The starting design is a 64-residue minibinder, modelled against a GerMN domain-containing protein from Litorimonas.

Target sequence: MLNSNFLLTACTRRTTLTGLASLSCSSLGIKALAHKLTTTETRVEITTKTGLVQVIHTFHTHDAEVALAKAKIIDMPDLTRLRQRAQMALYVEKTFSILQNGEPIDLRLVGAEIDRGNVLTYQEGKIELPLGEISITAEMMRSFVLNQINNVDVYIDGKVHSLQFRGSDGRKNILA

Starting design: GPEAYIVVRLEEPDDPNDDWVAVVSYKDDDGNPHAEHLPAPTGEEAANKGLDRAHELIKKFAAS

Modelled complex:
Amino acid sequence: MLNSNFLLTACTRRTTLTGLASLSCSSLGIKALAHKLTTTETRVEITTKTGLVQVIHTFHTHDAEVALAKAKIIDMPDLTRLRQRAQMALYVEKTFSILQNGEPIDLRLVGAEIDRGNVLTYQEGKIELPLGEISITAEMMRSFVLNQINNVDVYIDGKVHSLQFRGSDGRKNILA
Amino acid sequence: GPEAYIVVRLEEPDDPNDDWVAVVSYKDDDGNPHAEHLPAPTGEEAANKGLDRAHELIKKFAAS
């Protein structure tokens, strides 16, 4: 899905970015447990044949609105508006990094949407071959949200590497 | 919906001598559509132009 609609170098008739990921919070029925954990979910897909990197971040809209506005990262708690989504996108760009051999790759925002209580932000970039060492930083909201957990799944040609960032965690390497 | 998007898509020319076009589009808060067309000699150049322009727009929206 991401590969066909996030083409950085498309040479076919691709018409739109359609990186919709419908994520609902699990309806556990235990709201007390949900309130103790604040999470983001990030999917990174690396296609080594083309060097394409595609990224989807999923945030709970209400949690993001409240936390980002309180931290003065967005200037009102309403991500249905273009300005606040743009402010959030720039924040995500500064707080999420993919590094190849210690050098950050250029990740560009290519879209954002609100879908059923989630904010999805989409980024795209390119890596060079050979891959070498790949590492991730995922600092979104961790400096101002108590117990924030950022989950990152990195798919390299379909093989997954899962990372979790919490507390004072810094950069983490994957085995490429 | 699409009102939340800045979308970059590519249009391949029918005639290979013609330019590729990157189309950068979004809806404003009133629901009005906006689109910019950015021609380039190759698909890669058009895509890069489109992504660069989308990033400029994001910066503009965040500052406005």

The binder leans mainly on its helix. There, Ala47 and Leu51 meet target Leu8, Asp52 forms a salt bridge with target Arg108, and Ile58 rests against target Ala86, Leu90 and Leu109. Binder Phe61 and the loop residue Asp29 flank target Leu82, while the last residues hydrogen-bond to target Arg83. All structures and binding outcomes here are predictions, and none has been tested by experiment.

## Round 1: positions 27 and 62

With arginine in place of Lys27 and serine in place of Ala62, predicted affinity is lower. In the starting design, strand residue Lys27 only grazes target Leu82, while Ala62, late in the helix, lies against target Ala86 and Gln87 and hydrogen-bonds through its backbone to Arg83 and Gln87. The variant has no reliable pose, so its contacts cannot tell us which substitution is responsible.

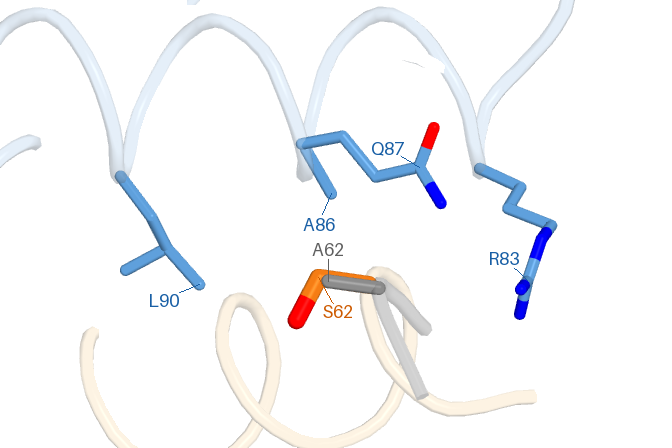
Serine in place of Ala62 near target Arg83, Ala86, Gln87 and Leu90, with the old side chain gray, the new one orange and target residues blue. These views use one predicted model apiece and draw its polar contacts as dashes; the text follows the consensus of the predictions, so the two can differ.

## Round 2: positions 12 and 62

Serine in place of Glu12, together with glycine in place of Ala62, is predicted to impair binding. Glu12, in a loop, starts out only brushing target Cys11, and the variant cannot be placed with confidence. Glycine removes the methyl group facing target Ala86 and may loosen the helix, though its effect is not isolated.

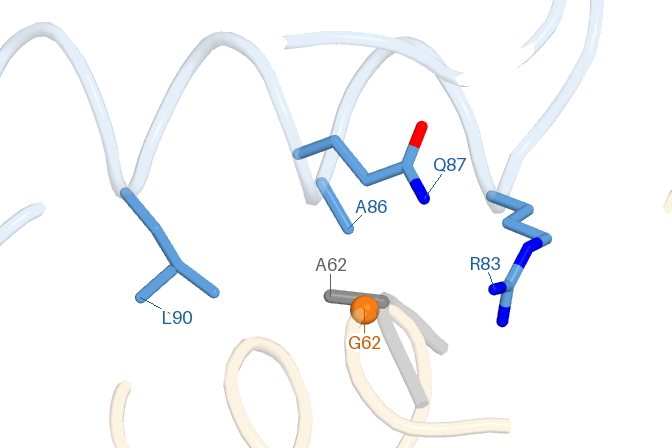
Glycine in place of Ala62, with target Arg83, Ala86, Gln87 and Leu90.

## Round 3: position 26

Phenylalanine in place of Tyr26 leaves predicted affinity about level. The tyrosine, on the second strand, has no lasting target contact, whereas phenylalanine reaches target Leu82. That hydrophobic pairing apparently adds little, and the starting design remains the running best.

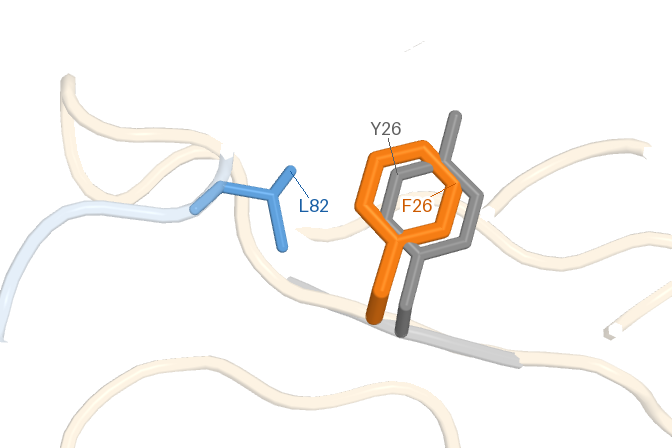
Phenylalanine in place of Tyr26, beside target Leu82.

## Round 4: position 14

Computed binding hardly moves with serine in place of Asp14. The loop gives up its salt bridge to target Arg13, while binder Lys59 gains contact with target Leu90. The bridge may be dispensable, or the new contact may offset it. Asp14 stays.

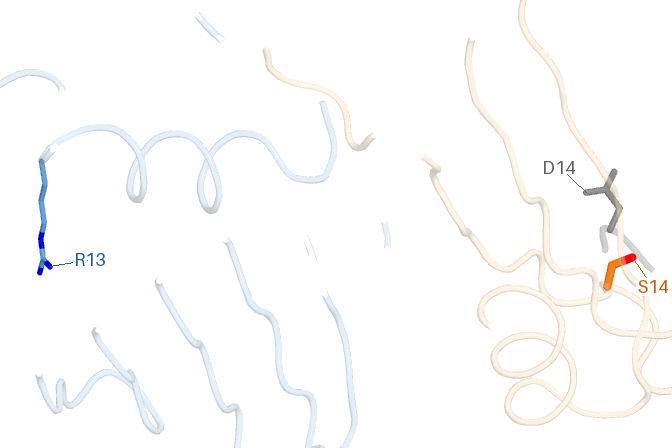
Serine in place of Asp14, with target Arg13.

## Round 5: position 61

Histidine in place of Phe61 is expected to reduce affinity. Phenylalanine, near the end of the helix, covers target Leu82, but the histidine variant yields no dependable pose. A smaller, more polar ring is plausibly a poor partner for leucine.

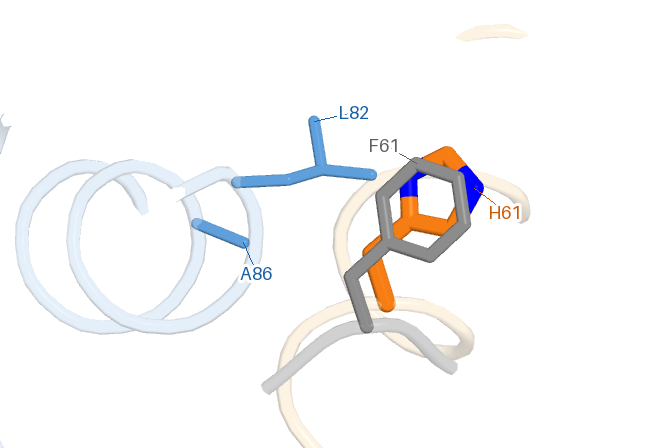
Histidine in place of Phe61, with target Leu82 and Ala86.

## Round 6: position 4

Aspartate in place of Ala4 makes little difference to the prediction and is not kept. Alanine, on the first strand, lightly touches target Ala112 and Glu113. Aspartate brings a negative charge close to Glu113, yet the expected repulsion carries no evident cost.

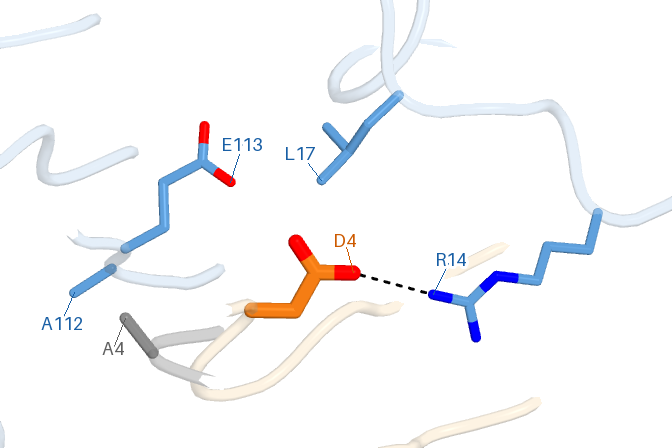
Aspartate in place of Ala4, with the old binder laid onto the new pose, near target Arg14, Leu17, Ala112 and Glu113.

## Round 7: position 61

With tryptophan in place of Phe61, predicted affinity is essentially unchanged. The pose shifts, but the larger ring still lies against target Leu82. Taken with histidine, this suggests that the position needs a substantial hydrophobic surface and gains nothing from extra size. Phe61 stays.

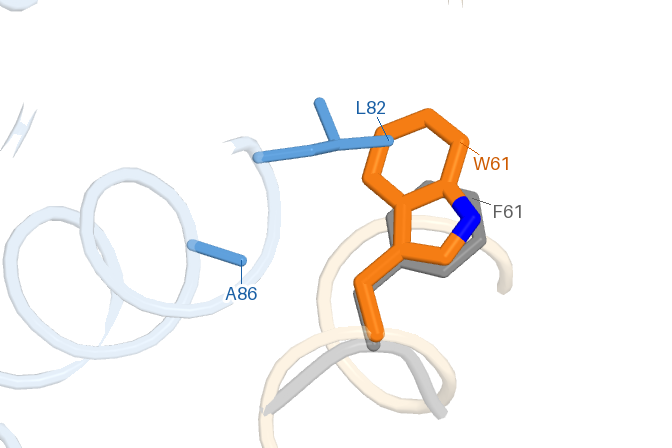
Tryptophan in place of Phe61, with target Leu82 and Ala86.

## Round 8: positions 12 and 27

Tryptophan in place of Glu12 and glycine in place of Lys27 are predicted to improve binding greatly. Where glutamate skims target Cys11, tryptophan rests against Met1. Gly27, like the lysine, stays marginal, just reaching target Leu82 and Arg85.

The binder also repositions. Its Tyr5 leaves target Ala112, Ile6 meets target Leu82, and Ala4 nestles against target Ile114, forming a hydrogen bond between the backbones. Better strand pairing may explain the gain, but neither substitution can be credited alone. Both enter the running best.

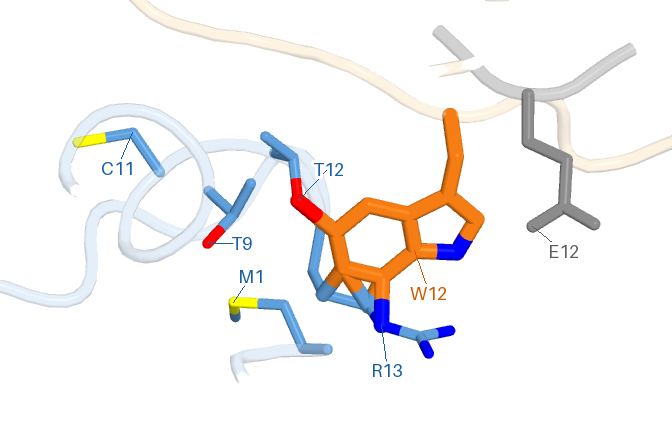
Tryptophan in place of Glu12, with target Met1, Thr9, Cys11, Thr12 and Arg13.

## Round 9: positions 47 and 52

A variant with glycine in place of Ala47 and alanine in place of Asp52 comes out behind in the prediction. These helix positions lose their contact with target Phe6 and their salt bridge to target Arg108, respectively. Binder Asn48 picks up a hydrogen bond to Arg108, but Ile6 leaves target Leu82 and Val8 loses its backbone bond to target Val110. Either substitution could be behind the loosening.

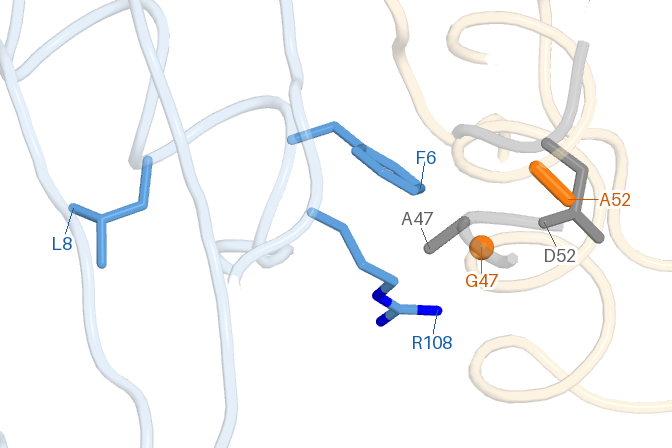
Glycine in place of Ala47 and alanine in place of Asp52, with target Phe6, Leu8 and Arg108.

## Round 10: position 8

Computed binding goes up with alanine in place of Val8. This strand position keeps its backbone hydrogen bond to target Val110, while its side chain switches from target Leu8 to Leu7. In the binder's helix, Asn48 bonds to target Arg108 and Leu51 reaches target Glu124. The smaller side chain may let the helix settle closer. Ala8 joins the running best.

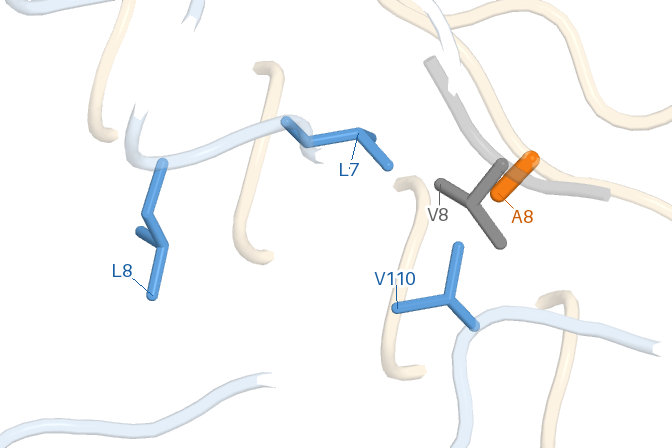
Alanine in place of Val8, with target Leu7, Leu8 and Val110.

## Round 11: positions 10 and 27

Predicted affinity is much lower with phenylalanine in place of Leu10 and aspartate in place of Gly27. Leucine, on the first strand, fits against target Leu7, Ala10 and Cys11, whereas phenylalanine only grazes Thr12. Asp27 remains at the fringe of target Leu82. The pose shifts, and binder Ala4 loses target Thr80 and Ile114, including the backbone bond. A bulky ring or a new charge near leucine could each disturb the pairing.

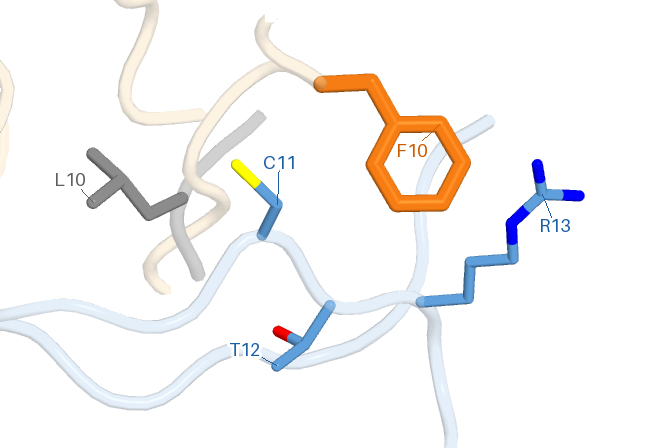
Phenylalanine in place of Leu10, with the old binder laid onto the new pose, near target Cys11, Thr12 and Arg13.

## Round 12: position 47

Phenylalanine in place of Ala47 is predicted to impair binding. Alanine touches target Leu7, but the ring lies against target Glu124 instead, and binder Leu51 loses its contact there. Trading a hydrophobic partner for a charged one seems a poor exchange. With the glycine variant also behind, alanine may be about the size that fits.

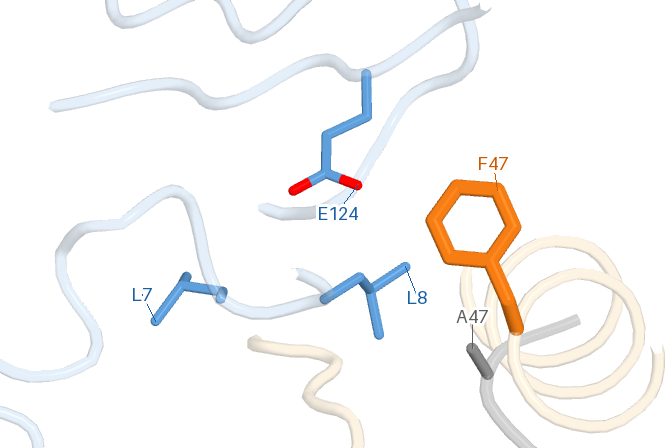
Phenylalanine in place of Ala47, with target Leu7, Leu8 and Glu124.

## Round 13: position 54

Leucine in place of Ala54 is expected to enhance affinity. From the helix, alanine scarcely reaches target Leu109 and Val110, while leucine sits against Val110. Binder Leu10 gains target Leu8 and Ile58 gains target Ala89, although Asn48 drops its bond to target Arg108. The longer side chain probably fills a hydrophobic gap, and it is carried into the running best.

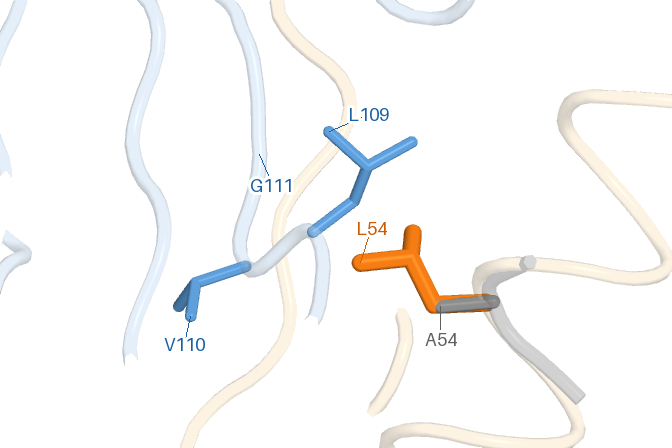
Leucine in place of Ala54, with target Leu109, Val110 and Gly111.

## Round 14: position 29

Glutamate in place of Asp29 has no appreciable effect on computed binding. Both acids touch target Arg81, form a salt bridge with it and hydrogen-bond to the backbone of Leu82. Glutamate also lies against Leu82 and bonds to the Arg83 backbone, but the shared interactions appear sufficient. Asp29 stays.

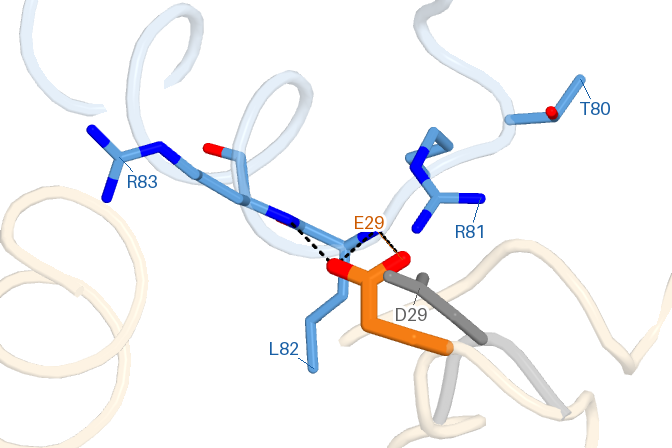
Glutamate in place of Asp29, with target Thr80, Arg81, Leu82 and Arg83.

## Round 15: positions 54 and 62

Computed binding goes down sharply with valine in place of Leu54 and glutamate in place of Ala62. Valine only brushes target Leu109 and Val110, much as alanine does. Glu62 keeps the backbone bond to target Arg83 but loses the one to Gln87, and trades Ala86 for Leu90.

Binder Pro2 and Glu3 gain target Glu113 and Ile114, respectively, but Ile6 leaves target Leu82, Leu10 leaves target Leu8, and His55 loses its hydrogen bond to target Glu93. Shorter reach at 54 and a larger, charged residue at 62 may both contribute.

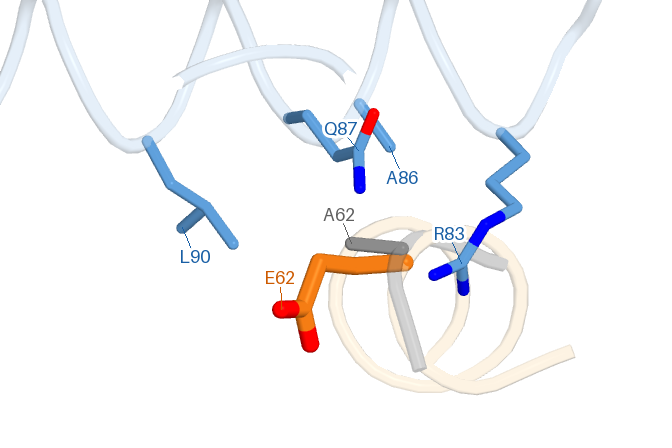
Glutamate in place of Ala62, with target Arg83, Ala86, Gln87 and Leu90.

## Round 16: position 63

The prediction stays about even with phenylalanine in place of Ala63. This helix-end position exchanges its backbone bond to target Arg83 for contact with Leu90, while the backbone of binder Phe61 takes up a bond to Arg83. The changes may cancel, and Ala63 stays.

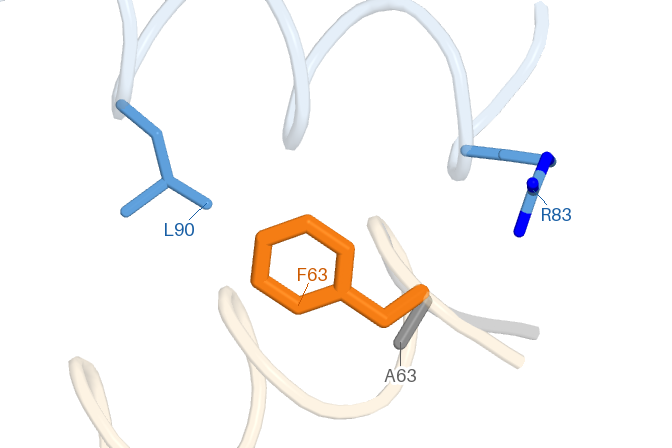
Phenylalanine in place of Ala63, with target Arg83 and Leu90.

## What the predictions favor

The best design overall comes from round 13 and carries Ala8, Trp12, Gly27 and Leu54. Its interface is modelled with confidence, and its predicted binding is far better than at the start.

Final design: GPEAYIVARLEWPDDPNDDWVAVVSYGDDDGNPHAEHLPAPTGEEAANKGLDRLHELIKKFAAS

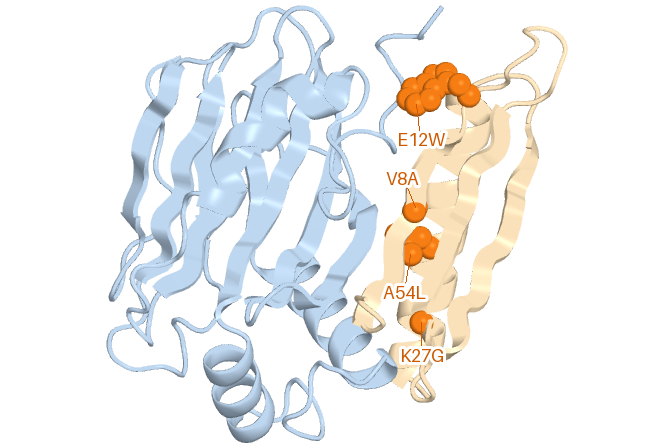
The final complex, with the target pale blue, the binder pale orange and the side chains that differ from the start as orange spheres.

The predictions favor a binder strand paired with the target's, through backbone bonds from Ala4, Ile6 and Ala8 to target Ile114, Ala112 and Val110. Alanine suits position 8 better than valine. Trp12 and Gly27 help as a pair, though neither holds a steady contact in the final model.

Beside that strand, the models favor hydrophobic cover: binder Leu10, Ala47 and Leu51 on target Leu8, Leu54 reaching target Val110, Ile58 against the target helix, and a large hydrophobic ring at 61 on target Leu82. Around this core, an acid at 29 meets target Arg81, Asp52 meets target Arg108, His55 bonds to target Glu93, and the binder's terminal backbone engages target Arg83.

The predictions argue against histidine at 61 and a bulky ring at 47. They also counsel caution in replacing Ala62, Leu10 or Asp52, or shortening Leu54, although those changes come out behind only in paired substitutions.